The target is a YopX protein domain-containing protein from Bacillus.

Target sequence: MILFRGKPIEDYGDTKWFYGNAVMNYEDNLAYIESPGQGFVPVEWESVSQYIGLKDSSDKKQMVFAGDIIVGKRPSHWHGGYDNVKGVVCFSGTRYGFEVNGMGGGDLHSIELIEVIGNIYDNKDLLDNEYNKLK

Starting minibinder sequence: SKAEAIILLKIIIDISKMMLASKDTREEQLGLVGRMPRFASKLGKLDREAGEELERMLEELERMVENPGVTDEEIARAIEEVLAKAQEFLAQQ

Folding the sequences together gives this model.
């Protein structure tokens, strides 16, 4: 499924994110989300985020988007336990796919018990200075 | 500022073009048109003539969309007039 989200540039009350098709005017750096029943909603360019095609392991089965902050566990072959994962879902041009940038990061498919805990647009404080230093 | 006025005009232009290119329901059209006068009002604080003219046109377009007796063709022509006027004001910036 192809899906995008964006934060509106105007105040829509309790609605902080719109979901749908992304319409990008690259000439003027203007972005919109086309949402059923809402038409075209102007959104912040930097907030436009792609659904990566994965739902998390939480009871809510949250859709995972680029820019989401996730936690999870990666099995350790050598110790019989788990390594903790915490980081940002990003696209990797080198790997031609989505990965996690942060503690225990890398390839998504080997991470178990993935849970979305926020995103870099609303919850940047969930990342410590170590993430900002790694960028 | 002049940069803000240009951005507001470009948003009005973009939305007008997208409305002309798609087959929106009256409810969808009303949602979009109901928000566009705010962009024109903000523009009026920066360029009074452009903002007042576009706000007037967008309020009339809103009334047309609310009226079931107005045809889709009449609404499309009104959107085309908004588009042309906004492009004219953009060129003057």
């Amino acid at each position: 499924m192809i899906l995008f989200r964006g934060k509106p540039i105007e105040d829509y009350g309790d609605t902080k994110w719109f979901y749908g098709n992304a319409v990008m005017n690259y000439e003027d750096n203007l972005a919109y989300i086309e949402s059923p029943g809402q038409g075209f909603v102007p959104v912040e360019w930097e907030s436009v985020s792609q659904y990566i095609g994965l739902k998390d392991s939480s009871d809510k089965k949250q859709m995972v988007f680029a820019g989401d902050i996730i936690v999870g566990k990666r099995p350790s072959h050598w110790h019989g336990g788990y390594d903790n994962v915490k980081g940002v879902v990003c696209f990797s041009g080198t790997r031609y796919g989505f990965e996690v940038n942060g503690m225990g990061g890398g390839d998504l498919h080997s991470i178990e018990l993935i849970e979305v805990i926020g995103n870099i647009y609303d919850n940047k404080d969930l990342l410590d200075n170590e993430y900002n230093k790694l960028k | 500022s002049k940069a803000e006025a240009i951005i507001l005009l470009k948003i009005i232009i973009d939305i007008s073009k997208m409305m002309l290119a798609s087959k929106d329901t009256r409810e969808e059209q009303l949602g979009l048109v109901g928000r566009m006068p705010r962009f024109a009002s903000k523009l009026g604080k920066l360029d009074r003539e452009a903002g007042e003219e576009l706000e007037r046109m967008l309020e009339e377009l809103e009334r047309m969309v609310e009226n079931p007796g107005v045809t889709d063709e009449e609404i499309a022509r009104a959107i085309e007039e908004v588009l042309a006027k906004a492009q004219e004001f953009l060129a003057q910036q």

Nothing here has been measured: all structures and all effects on binding are computed predictions.

The first design carries D47N, in a binder loop where Asp47 has no lasting contact with the target. For this variant, we'd expect binding on par with the starting sequence, which remains the working design. The variant cannot be placed on the target with confidence, so there are no contacts to explain the result.

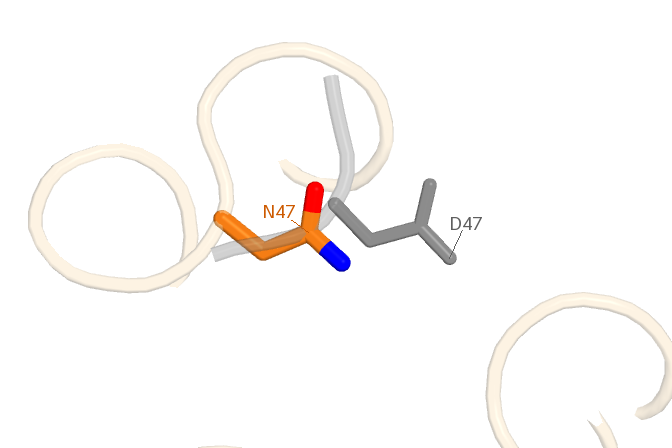
D47N, with the old side chain in gray and the new one in orange; target residues, blue in the close-ups, are too distant to appear here. The close-ups each come from a single predicted structure, whose polar contacts are dashed; the description keeps to bonds found in a majority of the models.

E28S shortens a side chain in the binder's second helix, where Glu28 rests against the target's Gly37. The E28S variant is predicted to bind better and becomes the working design. Ser28 makes no consistent target contact, so no new interaction accounts for the gain. A long, acidic side chain may simply be a burden beside this target loop.

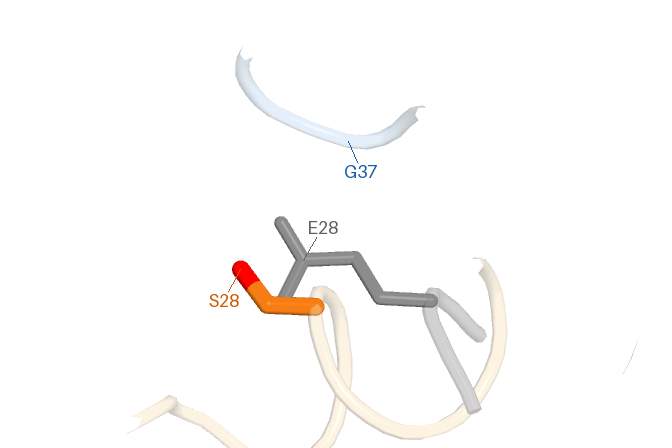
E28S beside the target's Gly37.

R35S trims the binder's Arg35, on helix 2, which hydrogen-bonds to the target's Tyr12 and Gln38, including the Gln38 backbone, and lies against both residues and Val41. With R35S, the binder should grip the target about the same, and the substitution is not kept. Ser35 only grazes the target's Phe40. The arginine's contacts apparently bring little net benefit, perhaps because ordering and desolvating its long side chain costs about what they return.

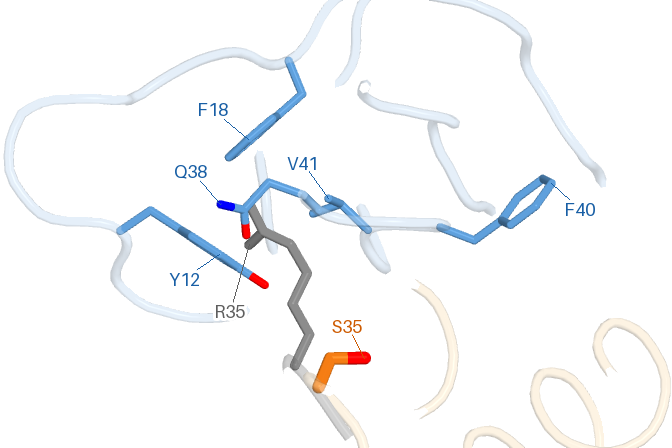
R35S with the target's Tyr12, Gln38, Phe40 and Val41.

I11E puts an acid on helix 1, where the binder's Ile11 sits against the target's Pro42. The I11E form is predicted to grip far less tightly, so Ile11 stays. No reliable bound arrangement emerges. A likely reason is that a carboxylate pressed against a nonpolar surface gives up water without finding a polar partner.

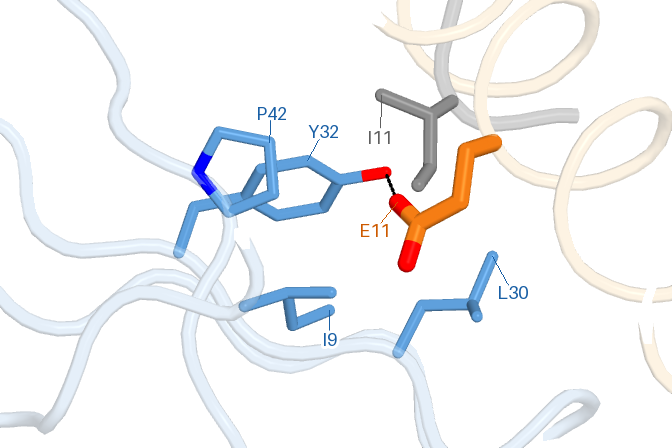
I11E among the target's Ile9, Leu30, Tyr32 and Pro42.

R35F returns to the binder's Arg35, placing an aromatic ring where the arginine meets the target's Tyr12, Gln38 and Val41. Adding R35F should make binding weaker, and it is set aside. The variant's position on the target is uncertain. Since serine is tolerated here, the trouble is more plausibly the rigid bulk of the ring than the loss of the arginine's hydrogen bonds.

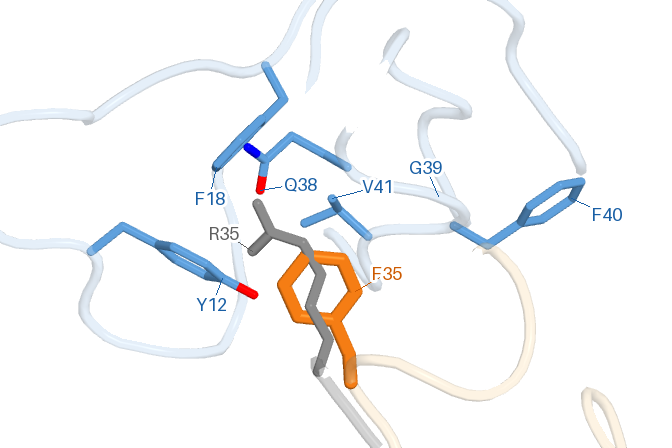
R35F near the target's Tyr12, Phe18 and Gln38 through Val41.

K10F replaces the binder's Lys10, on helix 1, which lies against the target's Asp28 and forms a salt bridge with it. For the K10F variant, we'd expect binding to be far weaker than the working design's, and Lys10 is retained. The modelled complex is unreliable, but phenylalanine cannot pair with a charge and would probably leave Asp28 facing a nonpolar ring.

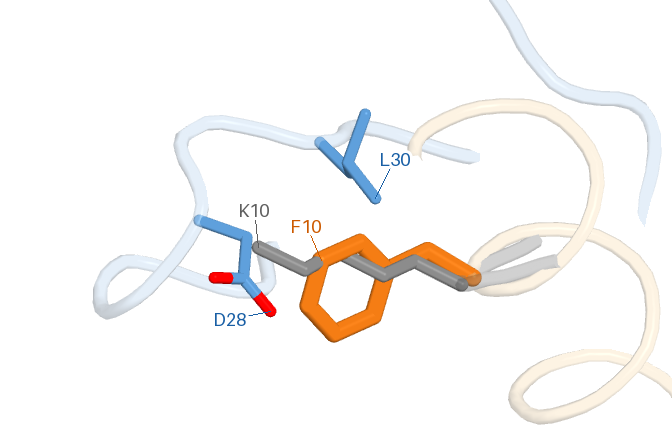
K10F laid onto the earlier design's pose, with the target's Asp28 and Leu30.

The next design combines I15L and R38P. On binder helix 1, Ile15 just brushes the target's Tyr32 and Phe40; on helix 2, Arg38 leans on the target's Tyr12. The double variant is predicted to bind about as well, and neither substitution is carried forward. Leu15 settles against Tyr32, while Pro38 has no regular partner. A packing gain could be offsetting the cost of proline in a helix, but the two effects cannot be separated.

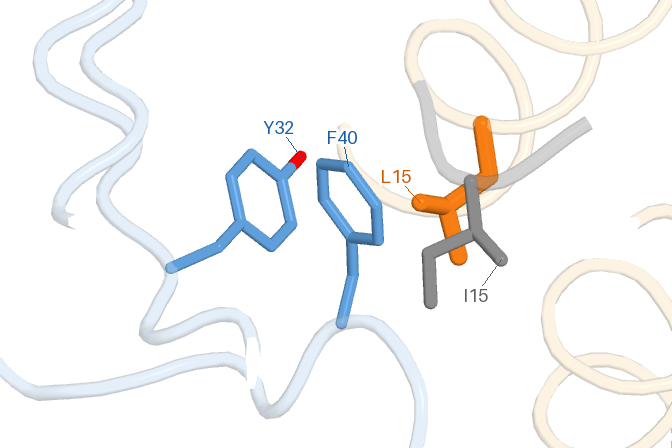
I15L with the target's Tyr32 and Phe40.

M18N changes the binder's Met18, on helix 1, which lies over Tyr32 and Phe40 in the target's strands. With M18N, the binder is expected to grip much worse, so Met18 stays. The variant finds no dependable placement. Asparagine is shorter and polar, and probably cannot cover these aromatic rings as a flexible, hydrophobic methionine does.

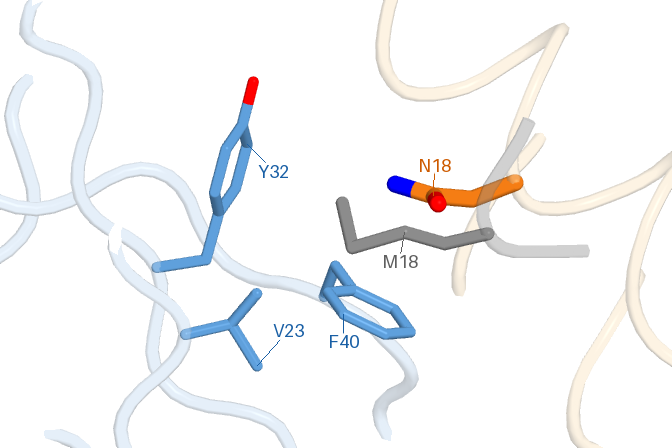
M18N facing the target's Val23, Tyr32 and Phe40.

K10R exchanges one basic residue for another where the binder's Lys10 pairs with the target's Asp28. The K10R form is predicted to grip far less tightly and is dropped. Its binding geometry is too uncertain to show why. Taken with K10F, this suggests that positive charge alone is not enough, and that lysine's length or compact amino group matters too.

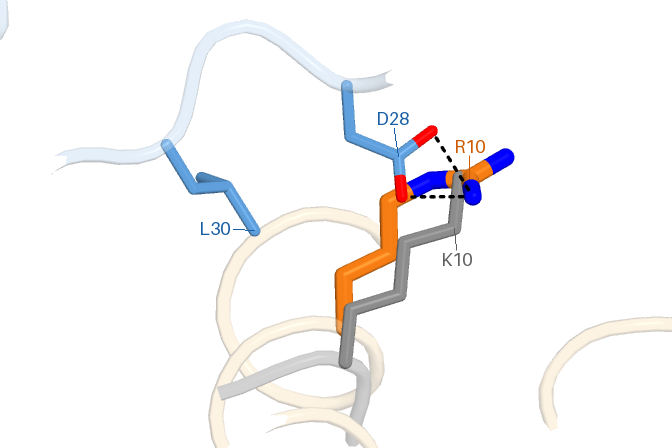
K10R beside the target's Asp28 and Leu30.

K42H alters the binder's Lys42, on helix 2, which forms a salt bridge with the target's Glu10. Adding K42H should make little difference to binding, and the working design is unchanged. His42 hydrogen-bonds to Glu10, while the binder's Asp14 loses its packing against the target's Tyr32. Either the hydrogen bond is an adequate replacement or the salt bridge contributes little.

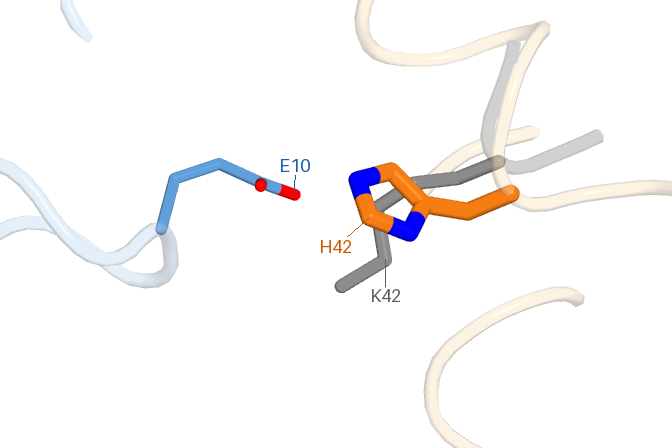
K42H with the target's Glu10.

D14T and L32E come together. The binder's Asp14, on helix 1, hydrogen-bonds to the target's Asn25 and Tyr32 and rests against that tyrosine; the binder's Leu32, on helix 2, covers the target's Gly39 and Phe40. For this variant, we'd expect weaker binding than the working design's, and neither substitution is kept. No trustworthy complex is obtained. Threonine may fail to reproduce the aspartate's hydrogen bonds, or glutamate may fit poorly, but neither can be singled out.

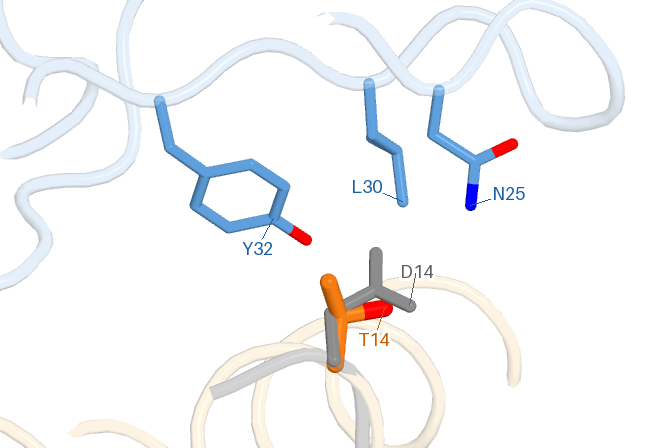
D14T with the target's Asn25, Leu30 and Tyr32.

F39T replaces the binder's Phe39, on helix 2, whose ring lies against the target's Glu10 and Pro42. The F39T variant is predicted to bind far worse, so Phe39 remains. How the variant would sit is unclear. A small, partly polar threonine probably leaves bare the surface that the ring covers, and its branched side chain is also less suited to a helix.

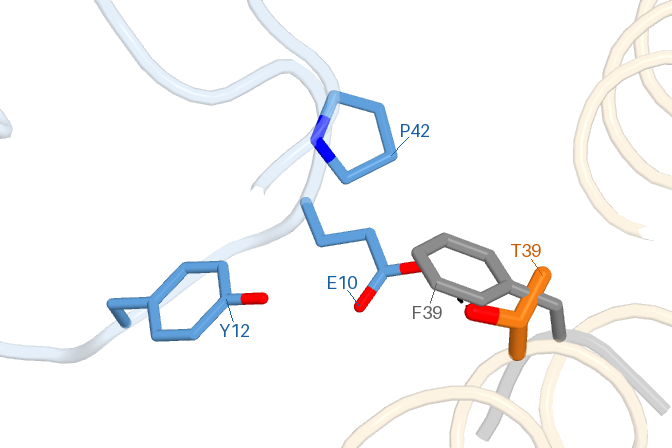
F39T near the target's Glu10, Tyr12 and Pro42.

K2R and I7R add arginines to binder helix 1, where Lys2 has no persistent target contact and Ile7 only skims the target's Leu30. With both substitutions, the binder is predicted to grip better, and this becomes the working design. Arg7 now packs against Leu30, while Arg2 still has no partner on the target. The longer side chain at position 7 is a plausible contributor, though the gain can be assigned only to the pair.

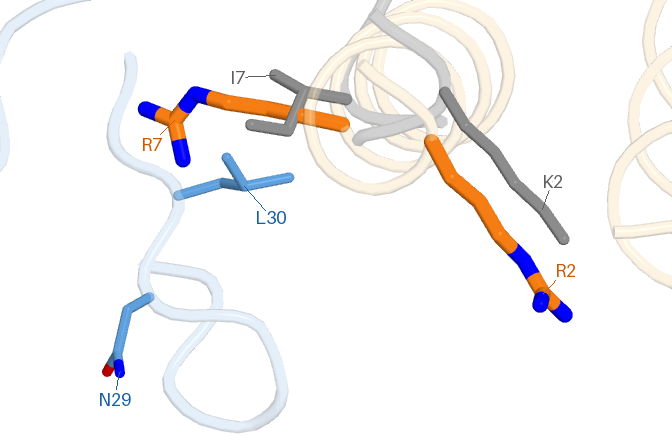
I7R and K2R, with the target's Asn29 and Leu30.

L32D places a short acid where the binder's Leu32 lies over the target's Gly39 and Phe40. The L32D form is predicted to grip far more tightly and becomes the working design. Asp32 stays against Gly39 and hydrogen-bonds to the backbone of Phe40. Elsewhere, the binder's Ile15 gains packing against the target's Tyr32, and the target's Gly37 gains packing from binder Glu27 and a backbone hydrogen bond with binder Ser28. The binder's Arg35 loses its packing on the target's Tyr12 and a hydrogen bond to Gln38, and binder Lys42 loses its salt bridge. The target strand likely offers a backbone NH that aspartate can satisfy and leucine cannot, letting helix 2 settle differently.

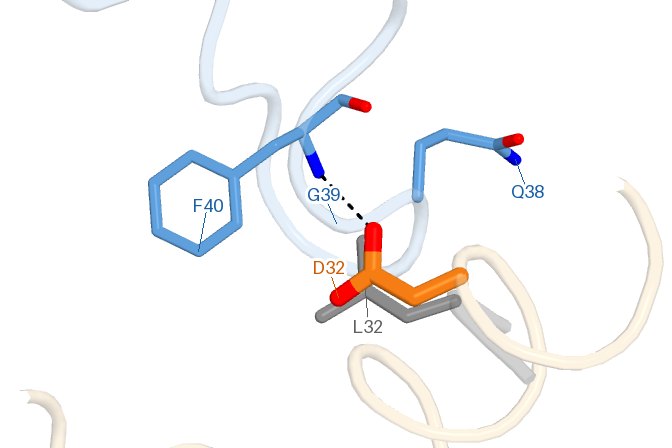
L32D against the target's Gln38, Gly39 and Phe40.

F39K puts a positive charge in place of the binder's Phe39, which now touches the target's Ile9, Glu10 and Pro42. Adding F39K should make binding much weaker, and it is not adopted. The variant has no well-defined placement. Lysine could in principle pair with Glu10, but this result and F39T both suggest that the site depends on a broad hydrophobic side chain.

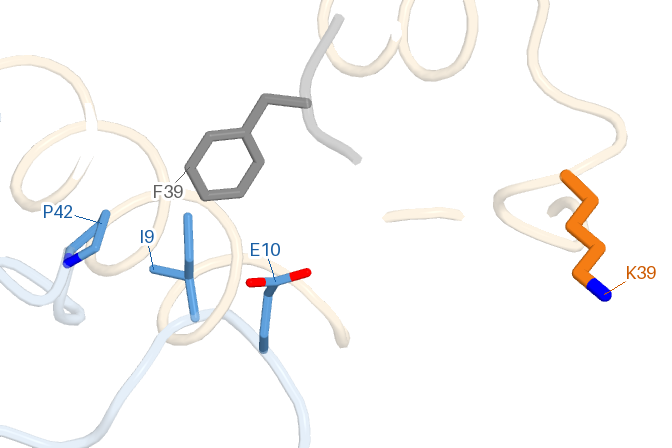
F39K laid onto the earlier design's pose, with the target's Ile9, Glu10 and Pro42.

D32W replaces the binder's Asp32, which touches the target's Gly39 and bonds to the Phe40 backbone. For the D32W variant, we'd expect binding far weaker than the working design's, so Asp32 stays. Trp32 makes only glancing contact with the target's Gln38. On the binder, Arg35 and Lys42 recover the contacts lost with L32D, but Ser28 loses its bond to the target's Gly37 and Arg38 loses a salt bridge to the target's Glu10. The bulky indole probably both forfeits the backbone bond and displaces helix 2.

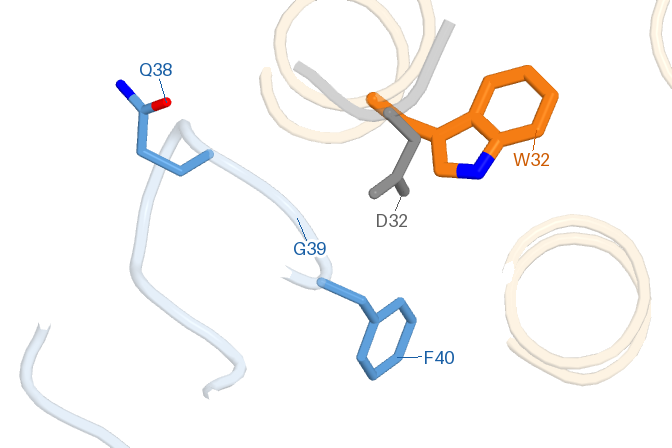
D32W beside the target's Gln38, Gly39 and Phe40.

E27D shortens the binder's Glu27, on helix 2, which rests on the target's Gly37. The E27D variant is predicted to bind far worse, and Glu27 is kept. The bound structure is uncertain. Aspartate may fall short of Gly37 or alter the start of the helix, although that modest contact does not readily explain so large a loss.

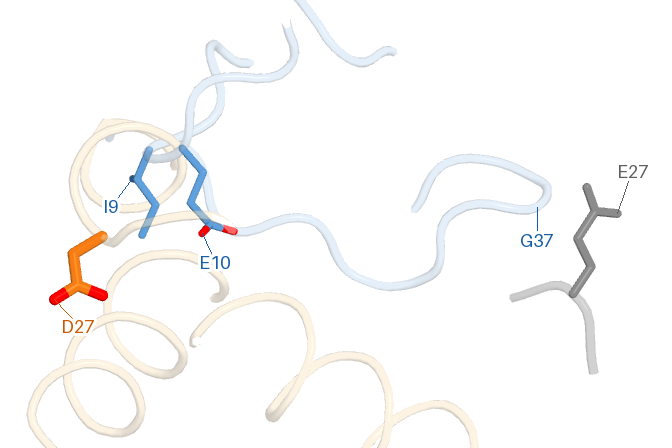
E27D laid onto the earlier design's pose, with the target's Ile9, Glu10 and Gly37.

R7Y changes the binder's Arg7, which in the working design lies along the target's Leu30 and hydrogen-bonds to the Asn29 backbone. With R7Y, the binder should grip about the same, and Arg7 remains. Tyr7 lacks that hydrogen bond but packs against the target's Ile9 as well as Leu30. The wider nonpolar contact may make up for the missing bond.

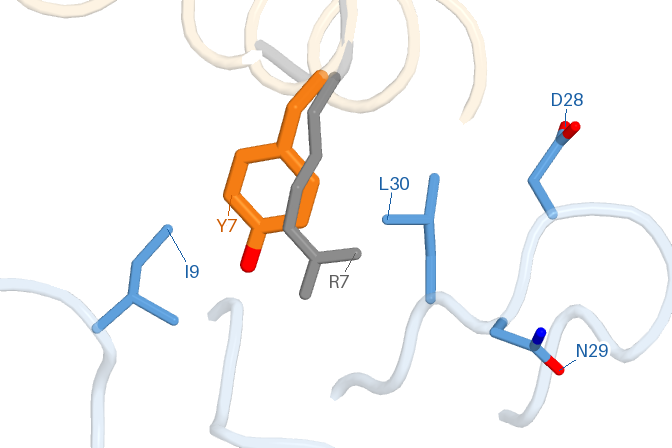
R7Y among the target's Ile9, Asp28, Asn29 and Leu30.

M18W enlarges the binder's Met18, which now covers the target's Val23, Tyr32 and Phe40. The M18W form is predicted to grip less tightly and is not kept. Trp18 touches the same residues. The binder's Arg35 trades its hydrogen bond to the target's Tyr12 for packing, and binder Lys42 regains its salt bridge. These contacts do not clearly explain the loss, but a rigid indole may conform to the patch less well than methionine.

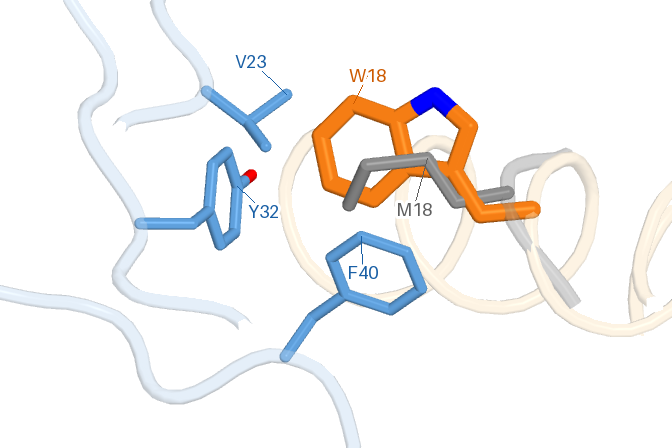
M18W over the target's Val23, Tyr32 and Phe40.

The best design of the series carries K2R, I7R, E28S and L32D. It is predicted to bind far better than the start, and its interface is modelled with confidence.

Final sequence: SRAEAIRLLKIIIDISKMMLASKDTRESQLGDVGRMPRFASKLGKLDREAGEELERMLEELERMVENPGVTDEEIARAIEEVLAKAQEFLAQQ

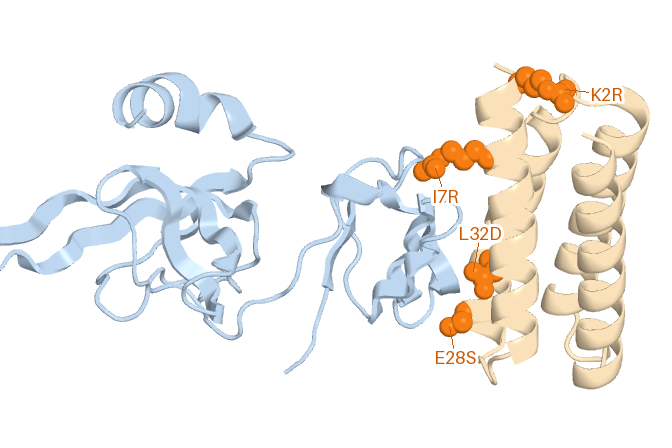
The final complex, with the target in pale blue, the binder in pale orange and the side chains that differ from the start as orange spheres.

On binder helix 1, the predictions favor lysine at position 10 for the target's Asp28, a nonpolar Ile11 for the target's Leu30 and Pro42, and a flexible, hydrophobic Met18 for the target's Val23, Tyr32 and Phe40. The binder's Asp14 hydrogen-bonds to the target's Asn25 and Tyr32, with binder Ile15 packing alongside, though neither is varied alone. Position 7 accepts arginine or tyrosine, both of which reach the target's Leu30.

On helix 2, they favor Phe39 against the target's Ile9, Glu10 and Pro42, and a short hydrogen-bond acceptor, Asp32, at the target's Phe40 backbone. Beside the target's Gly37, they prefer glutamate at binder position 27 and a small serine at 28. The binder's Arg35 and Lys42 look less important than their contacts suggest, tolerating serine and histidine respectively. The binder's Asp24 sits near the like-charged Glu34 of the target, a possible repulsion that remains untested.

The predictions argue against polar or charged replacements at binder positions 11, 18 and 39, and against bulky rings at 10, 18, 32 and 35. They also disfavor arginine at 10 and aspartate at 27, where keeping the charge is not enough and the length and shape of the side chain appear to matter.